# Substitutions in a minibinder against vacuolar protein sorting-associated protein 28

The target is vacuolar protein sorting-associated protein 28 from Kickxellomycotina.

Target sequence: MDTEVKLFNSSTERERYENLADLYAIIVSLENLERSFIRDSVTQSEYTTECSKLLSQYKTVSQIVNKPDLKEFAHTYKLSCAAALHRLDVGVPSTIEHETVDVSGNNVKHVAKIVQDFITVLDALNLNMLAVDKLHPLLTDLVKDLNSASFLPADYKWRSTLKDWLITLNKMKASDELDADQSRQLIFDLEKAYADFHKALDSKE

Starting binder: DDDDDDRDFFNRLRSQFNELVKNGDEDFLYRAFARIFKNWSTLYGRGAVRRRLRKYSSDDPDFARFLDEVLAEI

The predicted pose of the binder on its target:
């Protein structure tokens, strides 16, 4: 291994490291807030105010740490934070984002359920719950809710991809576990599906 | 209901605490959790946060002691 010549210039590198801890905290706080909103544990007003504060804190910290790679950061610190990362990418609270998307209001509860389904299965995987009998019902709920989501375009490809995962699980015994490669691929597929789900909501008709 | 949500949040916090303790960087751990609880206290009120922490950390004395130290500083 190459010799490490990097020395901590104590003040500047300490400040950068402290700002990474702040970034960690912002992501964890935002993930908790997003989950609380989905579960109706906070009001729309409380959510919007706090989400705006966290997004502003992120903007400041992101400039200081030179625009971090959030997926790599989450992987490095083993964070299960799909909702937070999505919110940081969008840059505005869900209540503001959905003012234009929720034109009819008909699908608000359906969207919330699908978001909950995504977060639930991603959490299970990140907590290393790899057994088929633990994952199958969670993934089934997600696929069922995606299939009944008539507001999604017909070319939302992740219905098919996630259904293929259910077929894979059905060939396994209930106590069998996904291996590391399967777990990593399923997490990747779910994260892509989640990001594209939100993108599809913006692309009406 | 609310108990299920709080339990899930505390299980996630405890997992995160354990991961960061393995890394051995106590300054990172302390700074990160201080901000998390400051944000949470702003949202729910300091008294409610303290009650929840007591309810869900009483069976893990190392985690409970750490949380008490963090809350004393914010």
């Amino acid at each position: 291994m190459d010799t490490e010549v990097k020395l901590f210039n104590s003040s500047t590198e300490r400040e950068r490291y402290e700002n990474l801890a702040d970034l960690y905290a912002i992501i964890v706080s935002l993930e908790n807030l997003e989950r609380s909103f989905i579960r109706d544990s906070v009001t729309q007003s409380e959510y919007t105010t706090e989400c705006s504060k966290l997004l502003s804190q992120y903007k400041t910290v992101s400039q200081i740490v030179n625009k971090p790679d959030l997926k790599e950061f989450a992987h490095t610190y083993k964070l299960s934070c799909a909702a937070a990362l999505h919110r940081l990418d969008v840059g505005v609270p869900s209540t503001i984002e959905h003012e234009t998307v929720d034109v009819s209001g008909n699908n608000v509860k359906h969207v919330a359920k699908i978001v909950q389904d995504f977060i639930t299965v991603l959490d299970a995987l990140n907590l290393n719950m790899l057994a088929v009998d633990k994952l199958h019902p969670l993934l089934t709920d997600l696929v069922k809710d995606l299939n009944s989501a008539s507001f999604l375009p017909a070319d939302y490809k992740w219905r098919s991809t996630l259904k293929d995962w259910l077929i894979t699980l059905n060939k396994m015994k209930a106590s069998d576990e996904l291996d590391a490669d399967q777990s990593r691929q399923l997490i990747f597929d779910l994260e892509k599906a989640y990001a594209d789900f939100h993108k599809a909501l913006d692309s009406k008709e | 209901d609310d108990d299920d949500d709080d339990r899930d949040f505390f299980n996630r916090l405890r997992s995160q605490f354990n991961e960061l303790v393995k890394n051995g960087d106590e300054d990172f751990l302390y700074r990160a959790f201080a901000r998390i609880f400051k944000n949470w206290s702003t949202l729910y009120g300091r008294g409610a946060v303290r009650r929840r922490l007591r309810k869900y950390s009483s069976d893990d004395p190392d985690f409970a002691r750490f949380l008490d130290e963090v809350l004393a500083e914010i």

All structures and binding effects here are computed estimates, untested by experiment.

## Candidate 1: R12→Y/N39→R

What happens when the binder loses an arginine in helix 1 and gains one in helix 2?

Prediction: Expected affinity is about unchanged, and the starting design remains the incumbent. Y12 removes a positive charge near target R35, keeps the hydrogen bond to target S80's backbone and rests against target V28 and L79. Position 39 trades a hydrogen bond with target S29 for one with Q57. Gains and losses may cancel.

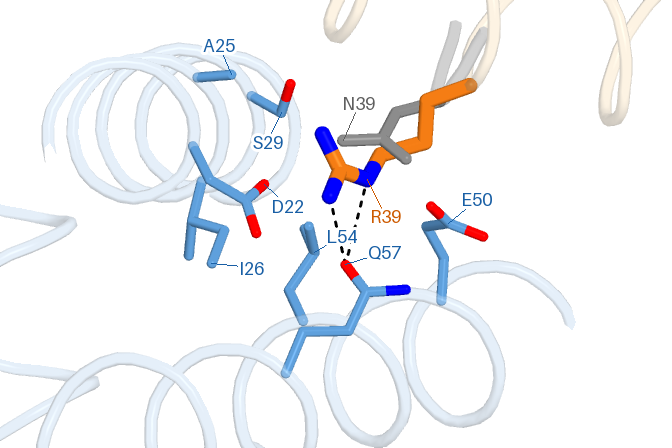
N39→R, with the old side chain gray, the new one orange and target residues including S29, L54 and Q57 blue. The close-ups each come from a single predicted structure, whose polar contacts are dashed; only those that persist from model to model count as bonds in the text.

## Candidate 2: A32→V/Y44→M

How does helix 2 respond to a branched valine and a flexible methionine?

Prediction: The modelled interaction gets weaker, so the incumbent stays. V32 keeps alanine's contact with target Y24 and adds A21. However, Y44 hydrogen-bonds to target S36 and lies against V42, while methionine finds no lasting partner. That loss plausibly outweighs the extra packing.

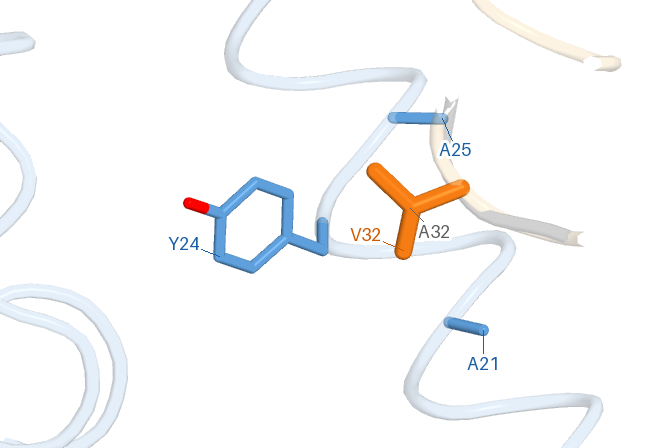
A32→V beside target A21, Y24 and A25.

## Candidate 3: D1→S/T42→R

What follows from serine at the binder's N-terminus and arginine in helix 2?

Prediction: The pair is expected to enhance affinity and is carried forward. T42 only grazes target E50 and K53, whereas the longer R42 forms a salt bridge with E50 and lies along K53 despite their like charges. Position 1 has no stable target contact either way, making the bridge the likelier cause.

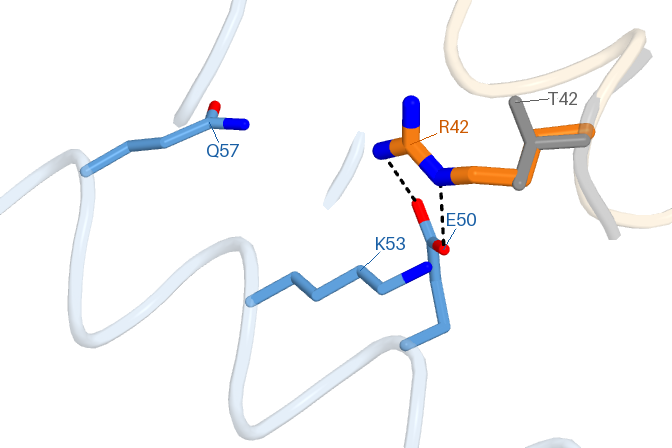
T42→R with target E50, K53 and Q57.

## Candidate 4: Q16→Y/R31→S

How does an aromatic ring in helix 1 combine with a shorter side chain in helix 2?

Prediction: This candidate comes out ahead in the prediction and becomes the incumbent. Y16 keeps glutamine's contacts with target V28 and L79, though not Y24, and its ring may suit those nonpolar side chains better. S31 gives up arginine's salt bridge to target D22 and hydrogen bond to the E18 backbone. The contacts alone do not explain the gain.

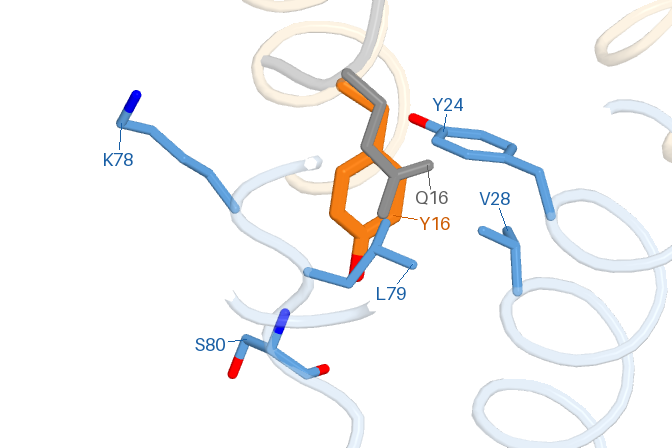
Q16→Y among target Y24, V28, L79 and S80.

## Candidate 5: L20→H/R42→H

What does a histidine in each of the first two helices do?

Prediction: The modelled interface deteriorates sharply, and the incumbent stands. Like leucine, H20 touches target Y24 and Y77, and it adds a hydrogen bond to Y24. H42 loses the salt bridge to target E50. That loss, a polar ring in an aromatic patch, or both could be responsible.

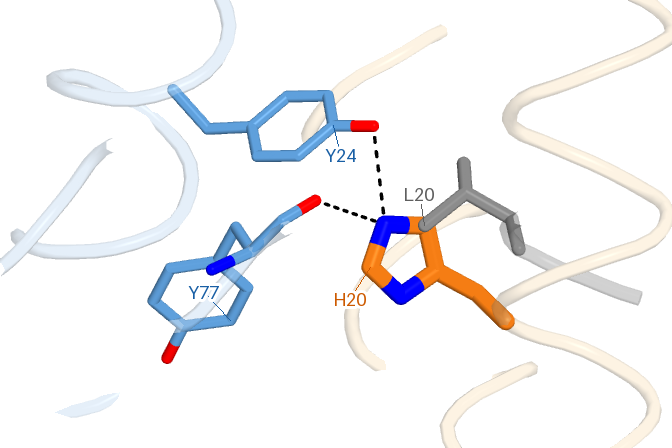
L20→H next to target Y24 and Y77.

## Candidate 6: L20→A/F28→T

How do smaller side chains fare at these positions in helices 1 and 2?

Prediction: They are computed to be strongly unfavorable and are dropped. A20 no longer reaches target Y24 and Y77. Binder F28 nestles among target Y17, L20, A21, Y24 and Y77, whereas threonine merely brushes Y17 and A21. Together the substitutions probably uncover much of this hydrophobic patch.

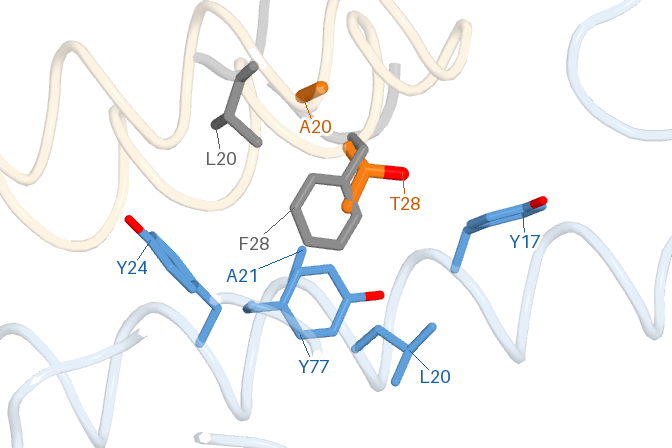
F28→T and L20→A with target Y17, L20, A21, Y24 and Y77.

## Candidate 7: D8→N/A32→L/R35→Y/L43→E

What if helix 1 loses an acid while helix 2 changes in both bulk and charge?

Prediction: The candidate falls far behind the incumbent in the prediction and is set aside. It has no reliable bound arrangement, so only the old contacts offer clues. Neutral replacements cannot keep the salt bridges from binder D8 to target R35 and R39, or from binder R35 to target D22. L32 may crowd target Y24, and E43 could repel target E50.

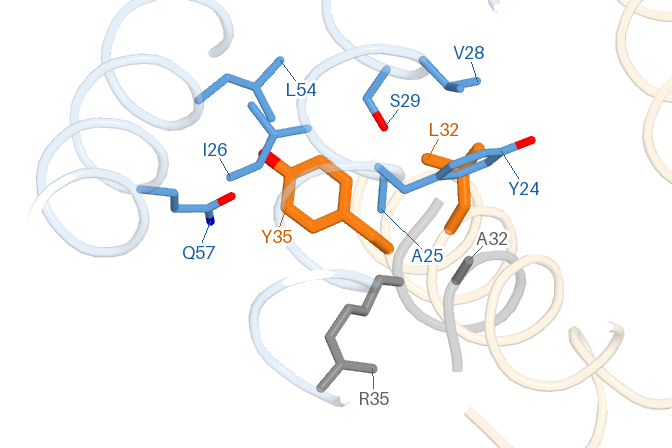
R35→Y and A32→L laid onto the incumbent's pose, near target Y24, A25 and V28.

## Candidate 8: D8→E/D27→S

Does it matter if one acid lengthens in helix 1 and another leaves helix 2?

Prediction: The modelled interaction is about as strong as before, and the incumbent is retained. E8 preserves aspartate's salt bridges to target R35 and R39, suggesting that charge matters more than length here. Position 27 stays peripheral, skimming target R14 instead of Y17.

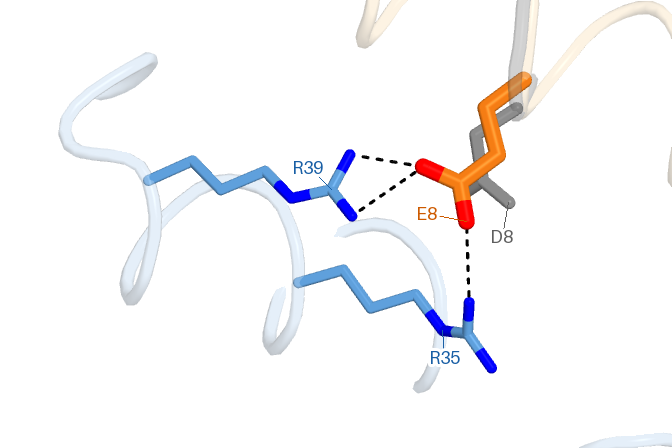
D8→E facing target R35 and R39.

## Candidate 9: L20→W/F28→R/R42→Y/L43→I

What comes of tryptophan in helix 1 alongside a relocated arginine, a tyrosine and an isoleucine in helix 2?

Prediction: The set is expected to reduce affinity greatly and is not kept. The binder's placement is uncertain, leaving new contacts unknown. In the incumbent's arrangement, R28 would bring charge into the hydrophobic patch around target Y24 and Y77, which W20 might crowd. Y42 could not keep the salt bridge to target E50, and I43 might fit differently against target V42.

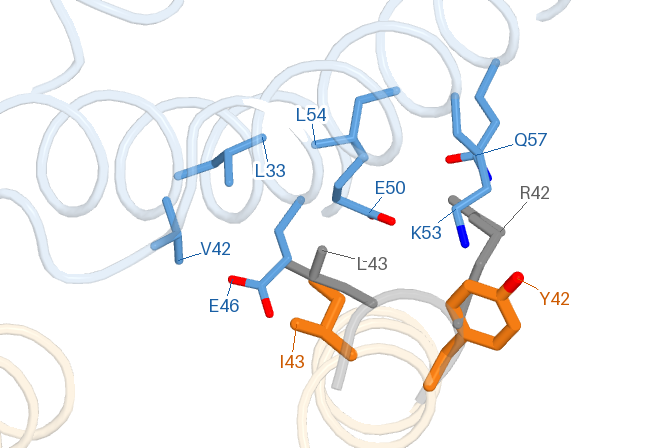
R42→Y and L43→I with target V42, E50 and K53.

## Candidate 10: E19→K/F28→A/I36→M/L43→E

How does a charge reversal in helix 1 combine with replacing three hydrophobic residues in helix 2?

Prediction: The combination is computed to be highly unfavorable, leaving the incumbent in place. No dependable binding geometry emerges. Judging from the old contacts, K19 would face target K78 and E43 target E50, both like-charge pairings. A28 removes the ring from the hydrophobic patch, and M36 may disturb packing against target Y24, A25 and V28.

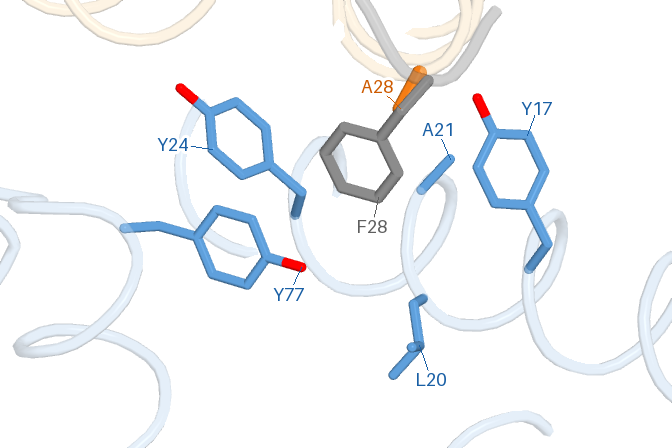
F28→A laid onto the incumbent's pose, among target Y17, L20, A21, Y24 and Y77.

## Candidate 11: Y16→D/N39→Q

What is the effect of an acid in helix 1 and a longer amide in helix 2?

Prediction: The modelled interaction gets much weaker, and neither substitution is adopted. D16 hydrogen-bonds to target Y24 but abandons tyrosine's packing against V28 and L79. Q39 loses the hydrogen bond to target S29. Binder D8 also loses its salt bridges, and a new one from binder D2 to target R39 apparently cannot compensate.

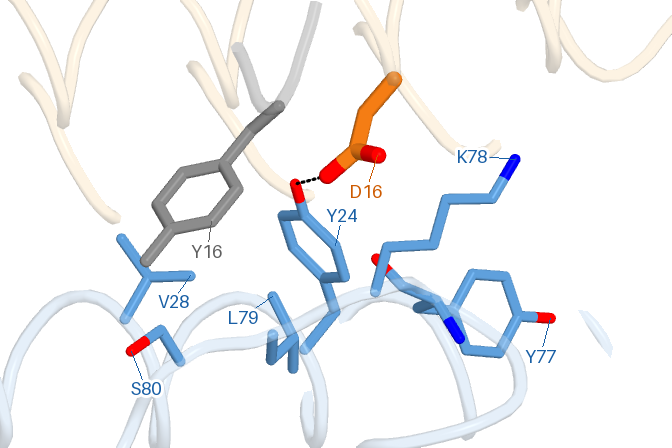
Y16→D near target Y24, V28 and L79.

## Candidate 12: R12→P/Y16→F

How does helix 1 respond to proline and phenylalanine a turn apart?

Prediction: The modelled interface deteriorates markedly, so the incumbent remains. P12 loses arginine's salt bridge to target E31 and hydrogen bond to the S80 backbone. The ring at position 16 moves from target V28 and L79 to Y24 and Y77. Proline lacks the backbone NH that helical hydrogen bonding needs, so distortion may underlie this shift.

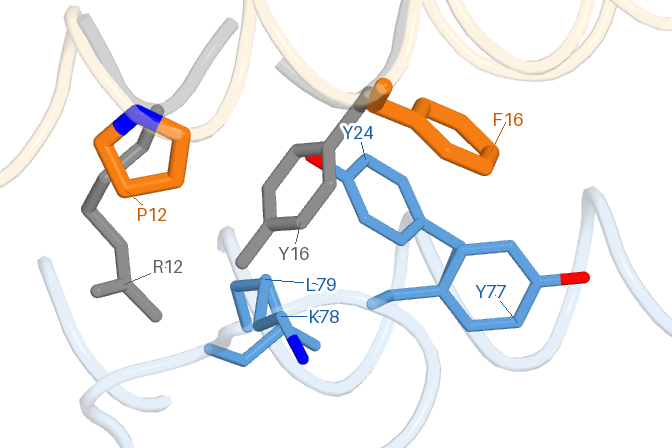
Y16→F and R12→P with target Y24, Y77, K78 and L79, the old binder laid onto the new pose.

## Candidate 13: D2→L/Y30→L/W40→A/L53→A

What do leucine and alanine substitutions spread across all three helices do?

Prediction: The modelled interface improves, making this the incumbent. L2 settles against target S41, which aspartate hardly reaches, and binder D5 gains packing with target S36 and S41. A40 loses tryptophan's marginal contact with target N32, while positions 30 and 53 have no persistent target partner before or after. Better seating of helix 1 is plausible, but no substitution can be credited alone.

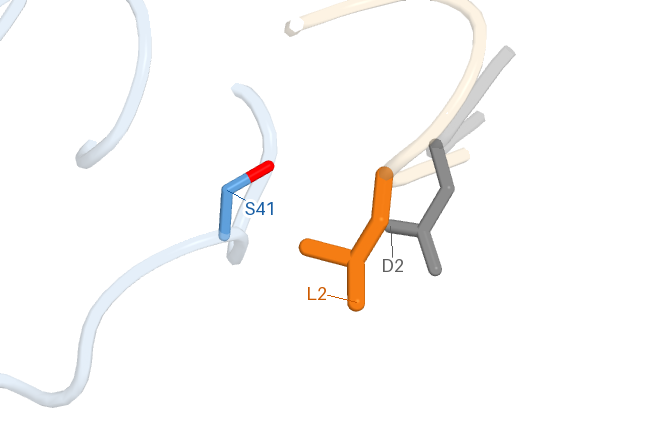
D2→L beside target S41.

## Candidate 14: L13→H/L20→Q

What happens when two leucines in helix 1 turn polar?

Prediction: The pair is expected to reduce affinity substantially and is discarded. H13 meets target V28 more fully than leucine does, but Q20 loses target Y24 and scarcely reaches Y77. Losing nonpolar cover over those tyrosines is the more apparent explanation, though H13 may contribute.

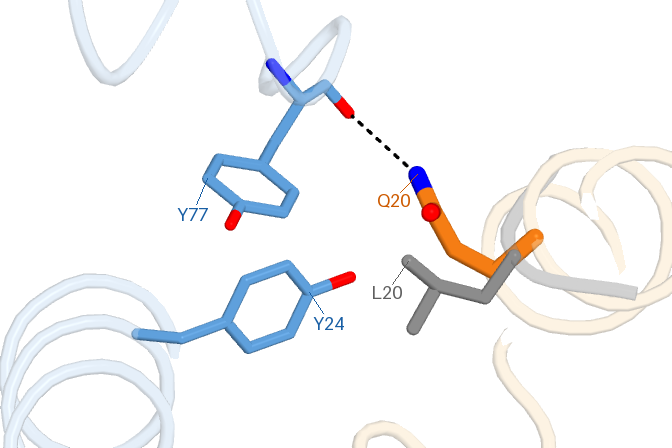
L20→Q with target Y24 and Y77.

## Candidate 15: L2→A/L13→E/S31→E/N39→L

How do helices 1 and 2 fare with a new glutamate each, plus an alanine and a leucine?

Prediction: This candidate comes out far behind in the prediction, and the incumbent holds. E31 replaces serine's hydrogen bond to target E18 with probable repulsion from E18 and D22. A2 loses target S41, and L39 exchanges the hydrogen bond to target S29 for contact with E50. A new hydrogen bond from E13 to target N32 seems insufficient to offset these changes.

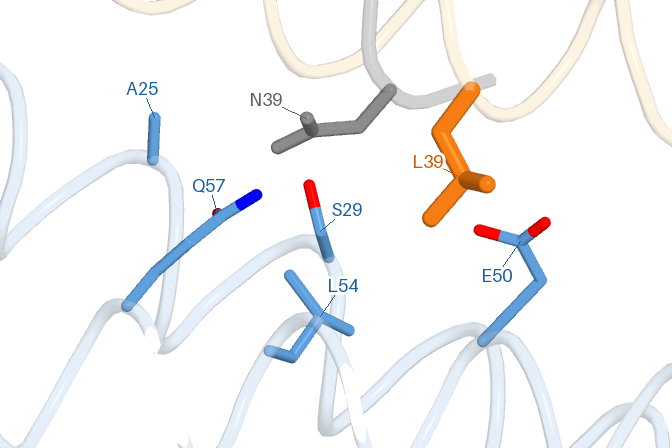
N39→L among target S29, E50, L54 and Q57.

## Candidate 16: Y16→F/F28→Y

What if a hydroxyl moves from a ring in helix 1 to a ring in helix 2?

Prediction: The swap is computed to be very unfavorable and is not retained. The binder cannot be placed with confidence. In the incumbent, Y16 hydrogen-bonds to target S80's backbone, which a phenylalanine side chain cannot do. Y28 might force a hydroxyl among target L20, A21, Y24 and Y77. Either could matter.

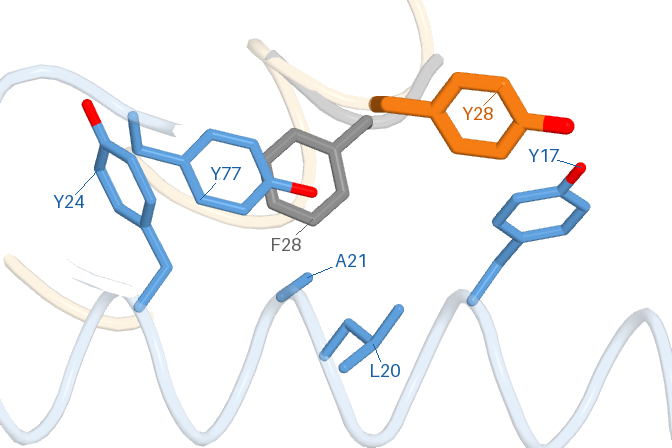
F28→Y laid onto the incumbent's pose, with target L20, A21, Y24 and Y77.

## The resulting design: D1→S/D2→L/Q16→Y/Y30→L/R31→S/W40→A/T42→R/L53→A

Candidate 13, which inherits the substitutions of candidates 3 and 4, is the best overall. It comes out far ahead of the start in the prediction, with a confidently modelled interface.

Final binder: SLDDDDRDFFNRLRSYFNELVKNGDEDFLLSAFARIFKNASRLYGRGAVRRRARKYSSDDPDFARFLDEVLAEI

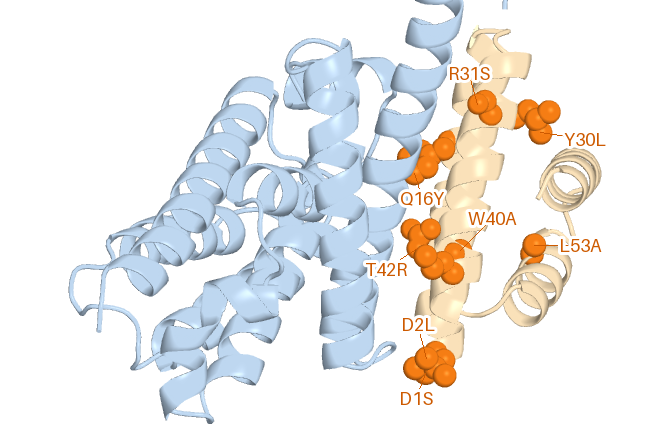
The final complex, with the target pale blue, the binder pale orange and side chains that differ from the start as orange spheres.

## What this target wants from a binder

The predictions favor a hydrophobic center: binder L20 and F28 against target Y24 and Y77, with A32 and I36 alongside and Y16 spanning target V28, L79 and the S80 backbone. Every candidate replacing binder L20, F28 or Y16 is predicted to bind much more weakly, although none of those substitutions is tested alone.

Around that center, the favored designs match charges. Acids at binder positions 5 and 8 meet the target's R35 and R39 patch, binder R35 pairs with target E18 and D22, and binder R42 reaches target E50. Binder S31, N39 and Y44 supply hydrogen bonds, and L2 covers target S41.

The predictions argue against small or polar replacements in the hydrophobic center, acids at positions 31 and 43 facing target acids, and proline within helix 1. They give little reason to trade central packing for an extra hydrogen bond.